# Side-chain replacements in a minibinder against a Bacillaceae helix-turn-helix protein

The target is a helix-turn-helix protein from Bacillaceae.

Target sequence: MKDVNVILINLDFLKAYLKDKDISQSQFADKVGVTQTTVNRIMNGKRNPGGKFIAGVLRSFNDLSFDEVFYYDKALSTE

Starting binder sequence: SKIREEIQDFFDDLEMLFEEMGLGEIVKSFKEAFRGMSYEELIELLKEIKKLLKKFLEELSNEEYSNILIESMIIFLIEEADEIIEEIKKELQ

Predicted starting complex, target first:
Amino acid sequence: MKDVNVILINLDFLKAYLKDKDISQSQFADKVGVTQTTVNRIMNGKRNPGGKFIAGVLRSFNDLSFDEVFYYDKALSTE
Amino acid sequence: SKIREEIQDFFDDLEMLFEEMGLGEIVKSFKEAFRGMSYEELIELLKEIKKLLKKFLEELSNEEYSNILIESMIIFLIEEADEIIEEIKKELQ
């Protein structure tokens, strides 16, 4: 049985970064290219980041790297 | 609406996955079509997409040089499709 990885988000880091830059969730959603609904769910820990969110963060914030904001964790295989 | 926004974000993420896999043309058709679909039609579409994603995940999990990012994107989309289907069913009641 092969475990697969999921991408998780370092919420404490990202929240501190956005606060330091004075960026609202609405502004963040616009920059990343996802809806405010998606940003709210991610920031409240209600869902994992999708590929558009990940790419949008890294594209829009050139001073951030994947390993600062995201990390891989193991998930159980579906069968 | 909130559900329609989530479906738009879902298909945007699906397009990104399919571009990585060389299948981008297929998703363009779905992105244009879903806006005219009923909620019942959207549930069936999401179920079919989920079947395809599970097949991709199985094929990729059998390969020795796994693409962790692509596999993570597939798992995310399967979970999101389930969540959207559940939200649509609640709206239909």

All structures and effects on binding are computed, not measured.

1. Changing binder aspartate 13 and serine 61 to glutamine is predicted to impair binding. In the parent, the best design so far, Asp13 hydrogen-bonds to the backbone of target Lys52, and the Ser61 backbone bonds to target Lys2. The candidate cannot be placed reliably, so the cause is unresolved, and the parent stays.

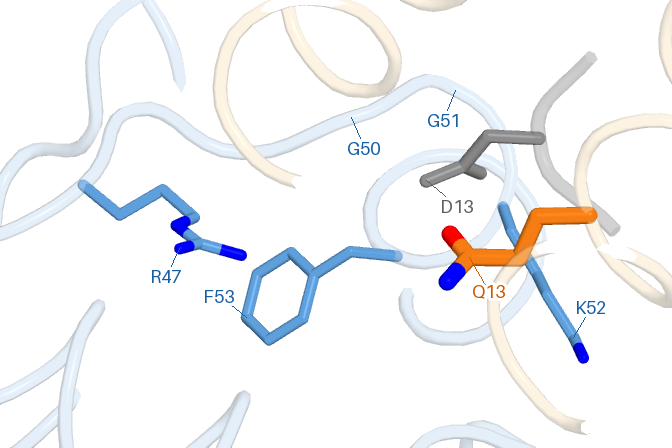
Aspartate 13 to glutamine near target Gly50 and Lys52, with the old side chain gray, the new one orange and target residues blue. In every panel, a dashed line is a polar contact in that particular model; the discussion ignores those that don't recur across predictions.

2. With serine 61 to glycine and serine 66 to arginine, the binder ranks worse. Both serines lie near target Lys2, which Ser66 only grazes. Glycine might loosen helix 3, but the new geometry is uncertain and either replacement could be responsible. Neither is kept.

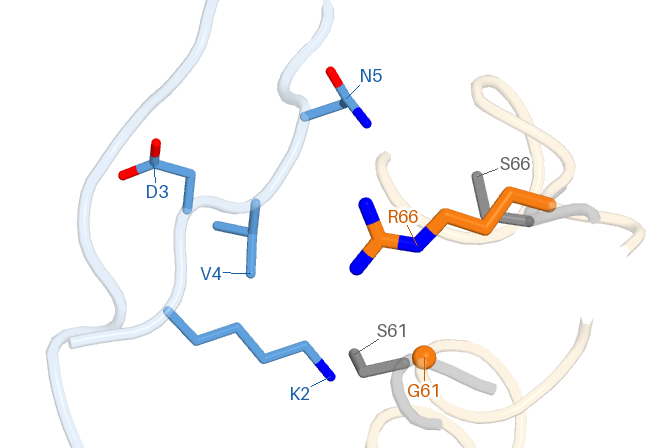
Serine 61 to glycine and serine 66 to arginine, beside target Lys2 through Asn5.

3. Lysine 2 to leucine and glutamate 83 to aspartate are predicted to be tolerated in the binder. Position 2 brushes target Thr37 with either side chain. The shorter Asp83 loses the salt bridge to target Arg41, which suggests that this pairing is dispensable. With no gain, the parent stands.

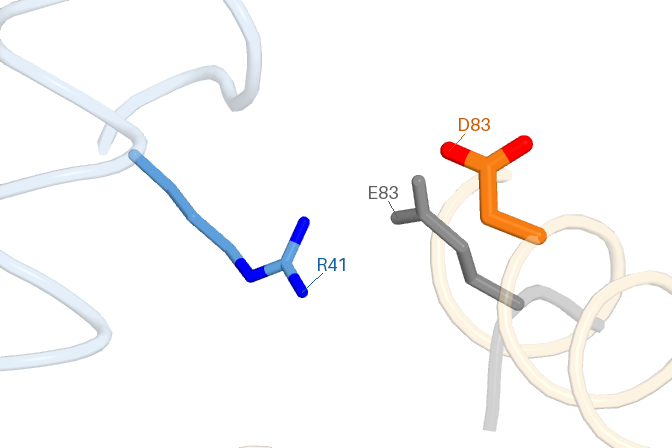
Glutamate 83 to aspartate, with target Arg41.

4. The modelled interaction gets weaker with aspartate 9 to alanine and phenylalanine 76 to proline, and both are dropped. The parent's Asp9 hydrogen-bonds to target Thr35 and Thr38, while Phe76 rests on the target loop from Arg47 to Gly50. No dependable pose emerges, but alanine cannot form those side-chain bonds, and proline may distort helix 4.

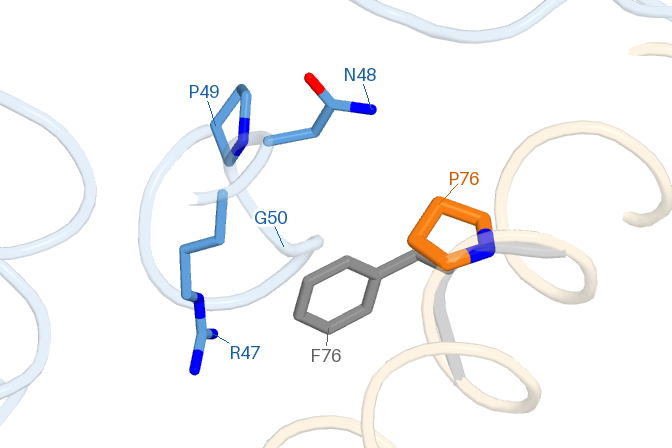
Phenylalanine 76 to proline, overlaid on the parent's pose beside target Arg47 through Gly50.

5. Methionine 16 to aspartate is predicted to be damaging. Binder Met16 lies against target Gly51, Lys52 and Ala55. The position of Asp16 is uncertain, but a short, charged group probably suits this helix surface less well than a flexible nonpolar chain. Methionine stays.

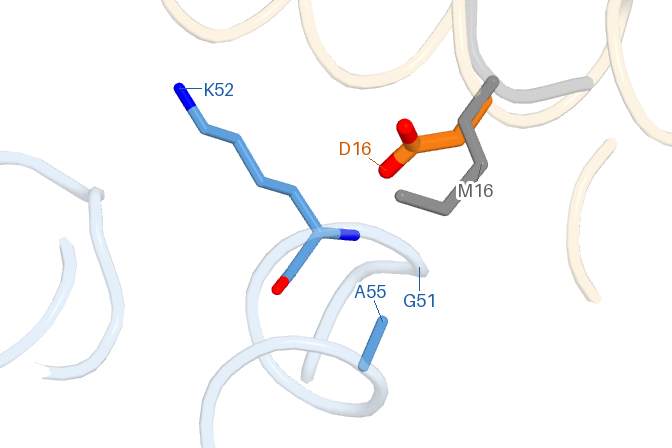
Methionine 16 to aspartate, overlaid on the parent's pose near target Gly51, Lys52 and Ala55.

6. Methionine 73 to leucine is predicted to improve binding. Binder Met73 scarcely reaches target Gly51, whereas Leu73 packs against it. Glycine leaves the target backbone exposed, and leucine may fit that surface more closely. This candidate becomes the parent.

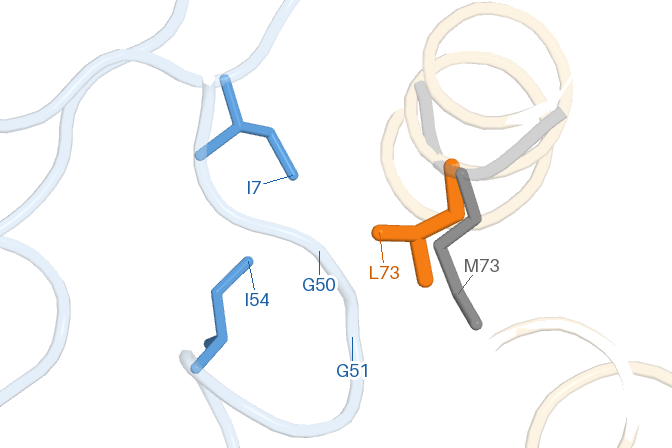
Methionine 73 to leucine, with target Ile7, Gly51 and Ile54.

7. Serine 72 to isoleucine with leucine 73 to valine ranks far worse and is discarded. The parent's Ser72 hydrogen-bonds to the backbone of target Asn5 and sits against target Ile7. The candidate has no reliable placement. Isoleucine may crowd the target strand, and adjacent beta-branched residues may also strain the binder helix.

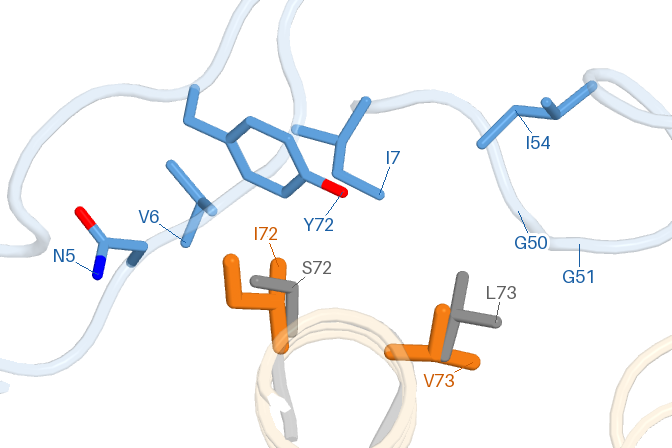
Serine 72 to isoleucine and leucine 73 to valine, overlaid on the parent's pose near target Asn5, Ile7 and Gly51.

8. A candidate carrying isoleucine 68 to alanine and leucine 73 to arginine is predicted to bind much more weakly. In the parent, which is retained, Ile68 contacts target Asn5 and Tyr72, and Leu73 covers target Gly51. Lost packing and a partly buried charge are both plausible causes, although the new complex is too uncertain to show either.

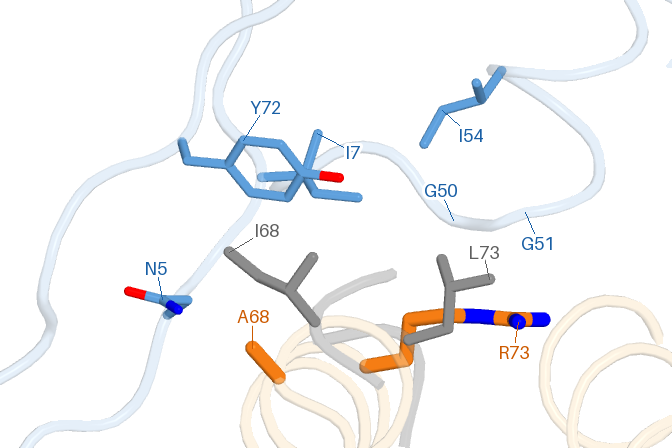
Isoleucine 68 to alanine and leucine 73 to arginine, with target Asn5, Gly51 and Tyr72.

9. Isoleucine 68 to threonine, made alone, ranks worse and is not adopted. Threonine keeps the branching but is shorter, so it may reach target Asn5 and Tyr72 less well. There is no trustworthy pose to confirm this.

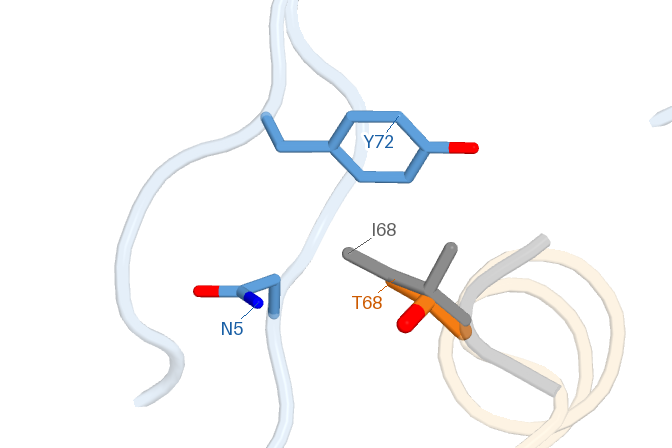
Isoleucine 68 to threonine, beside target Asn5 and Tyr72.

10. Aspartate 9 to serine and glutamate 83 to arginine are predicted to impair binding severely. Binder Ser9 may be too short to bridge target Thr35 and Thr38, while Arg83 would bring a like charge toward target Arg41. The binding geometry is unresolved, the two effects cannot be separated, and the parent is unchanged.

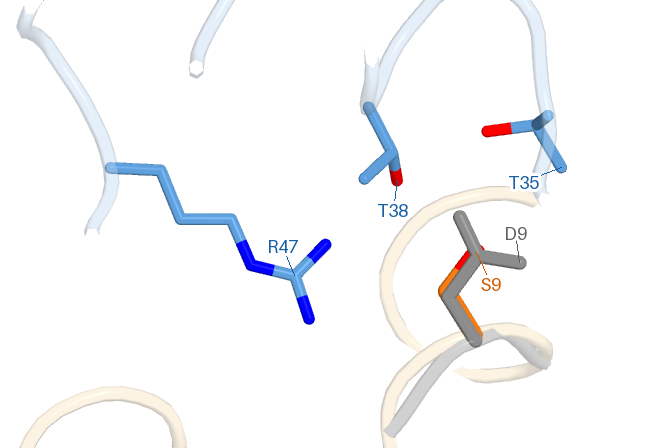
Aspartate 9 to serine, overlaid on the parent's pose near target Thr35, Thr38 and Arg47.

11. With serine 61 to glutamine and phenylalanine 76 to asparagine, the modelled interaction gets much stronger. Binder Gln61 packs against target Lys2 and bonds to it through the backbone, where the parent's Ser61 makes only a glancing contact. Asn76 exchanges the ring's packing for hydrogen bonds to the backbone of target Ile7 and Pro49. An amide both donates and accepts such bonds, which may suit this exposed backbone. Neither replacement is tested alone, and both enter the parent.

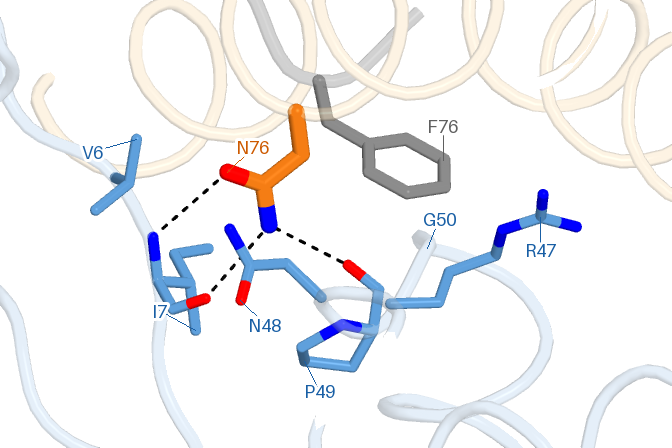
Phenylalanine 76 to asparagine, with target Ile7, Asn48 and Pro49.

12. Glutamate 44 to proline with leucine 77 to aspartate ranks better, and both are carried forward. Neither original residue holds a contact with the target; afterwards Pro44 still has none, and Asp77 only skims target Gly50. Elsewhere, binder Glu6 shifts its salt bridge from target Arg47 to Arg41, and target Arg47 gains binder Asp13 as a partner while losing Glu83 and Glu87. The replaced residues' own contacts do not explain the gain.

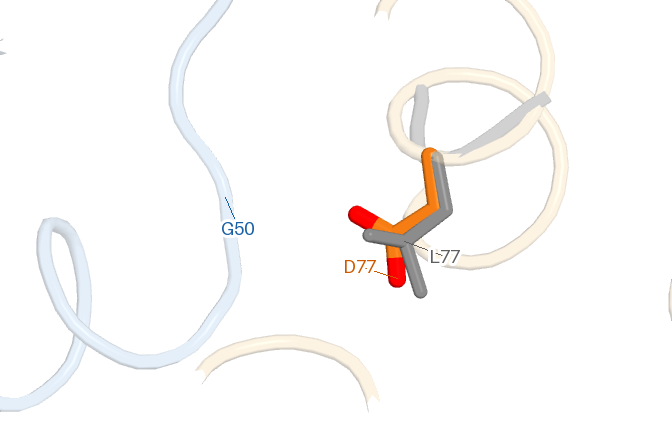
Leucine 77 to aspartate, near target Gly50.

13. After glutamate 6 to serine and glutamate 79 to isoleucine, the design is predicted to bind more tightly and becomes the parent. Binder Ser6 hydrogen-bonds to target Arg41 in place of a salt bridge. Ile79 gives up a hydrogen bond to target Asn48, against which binder Asn76 now packs. Binder Glu5 and Asp9 add packing with target Thr37 and Val34, respectively, so the benefit may come from neighbours settling closer.

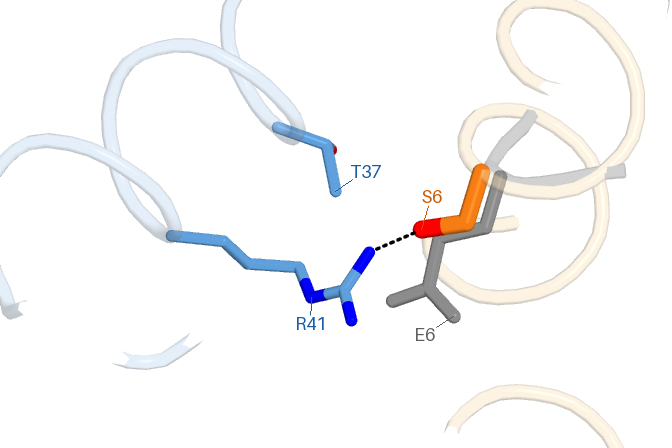
Glutamate 6 to serine, with target Thr37 and Arg41.

14. Glutamate 5 to aspartate and serine 72 to glycine leave the ranking about level, so the parent stays. Binder Asp5 preserves the packing with target Thr35 and Thr37 and the hydrogen bond to the latter. Gly72 loses the bond to target Asn5, perhaps offset by new packing elsewhere, including binder Leu69 on target Phe66.

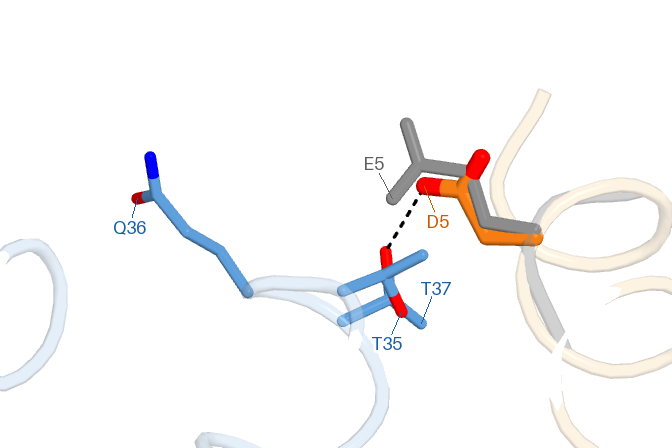
Glutamate 5 to aspartate, beside target Thr35, Gln36 and Thr37.

15. Isoleucine 75 to valine with isoleucine 88 to leucine is predicted to be tolerated. The smaller Val75 still reaches target Val4, and binder position 88 makes no lasting target contact in either form, consistent with the lack of change. Neither replacement is adopted.

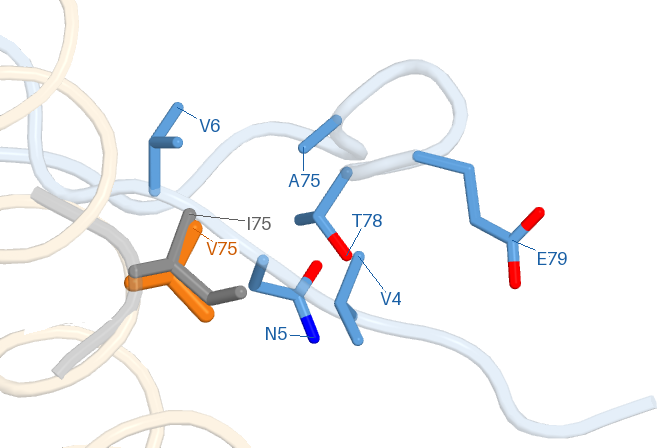
Isoleucine 75 to valine, with target Val4, Asn5 and Val6.

16. Predicted binding is essentially unchanged by isoleucine 68 to glutamate and isoleucine 75 to alanine. Binder Glu68 still leans on target Tyr72 and now hydrogen-bonds to target Asn5, while Ala75 keeps contact with target Val4. Reach may therefore matter more than hydrophobicity at position 68, although the threonine of candidate 9 sits in a different background. The parent is retained.

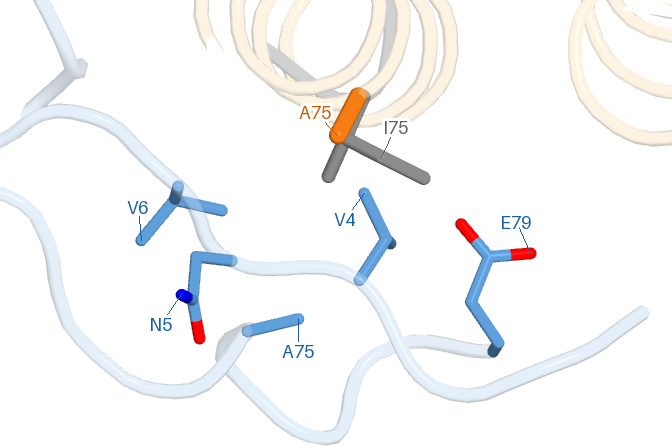
Isoleucine 75 to alanine, near target Val4, Asn5 and Val6.

17. Glutamate 5 to leucine and glutamate 80 to aspartate are predicted to be highly damaging and are rejected. The parent's Glu5 hydrogen-bonds to target Thr37, and its Glu80 forms salt bridges with target Arg41 and Arg47. Neither new residue maintains a contact, and the binder shifts on the target. Leucine lacks a polar group and aspartate probably falls short of the arginines, but their shares of the loss are unknown.

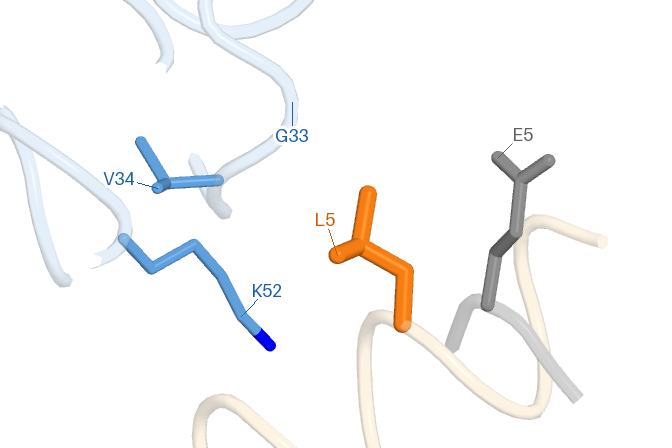
Glutamate 5 to leucine, with the parent overlaid on the new pose and target Gly33, Val34 and Lys52 drawn.

The best design is candidate 13, which ranks far better than the start and has a confidently predicted interface. It carries the new residues Ser6, Pro44, Gln61, Leu73, Asn76, Asp77 and Ile79.

Final binder sequence: SKIRESIQDFFDDLEMLFEEMGLGEIVKSFKEAFRGMSYEELIPLLKEIKKLLKKFLEELQNEEYSNILIESLIINDIIEADEIIEEIKKELQ

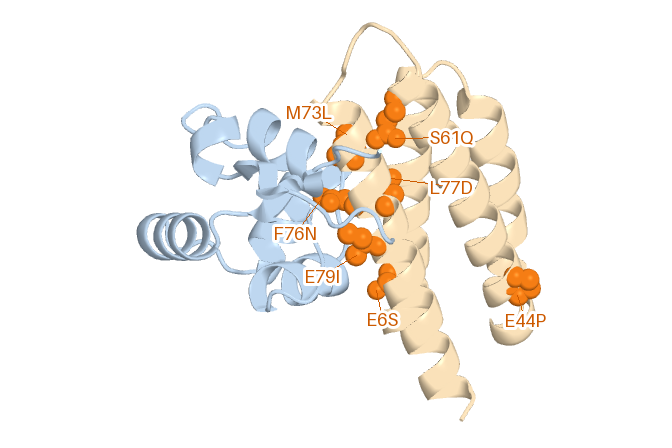
The whole final complex, with the target pale blue, the binder pale orange and side chains that differ from the start as orange spheres.

On binder helix 1, the predictions favor acidic side chains at positions 5 and 9 to engage target Thr35, Thr37 and Thr38, and at 12 and 13 to pair with target Lys52 and Arg47. Serine suffices at position 6 opposite target Arg41, while nonpolar Met16 covers target Gly51, Lys52 and Ala55.

On helix 4, they favor a side chain at 68 long enough to reach target Asn5 and Tyr72, a small residue at 72, leucine at 73 (against target Ile7 in the final complex), and glutamate at 80 to pair with both target arginines. Asn76, bonding to the target backbone, is favored together with Gln61 on helix 3. Positions 75 and 83 accept shorter side chains.

The predictions disfavor aspartate at binder position 16 and threonine at 68. On the less direct evidence of paired replacements, they also argue against bulk at 72, valine or arginine at 73, proline at 76, shortening Glu80, and removing the carboxylates at 5, 9 or 13.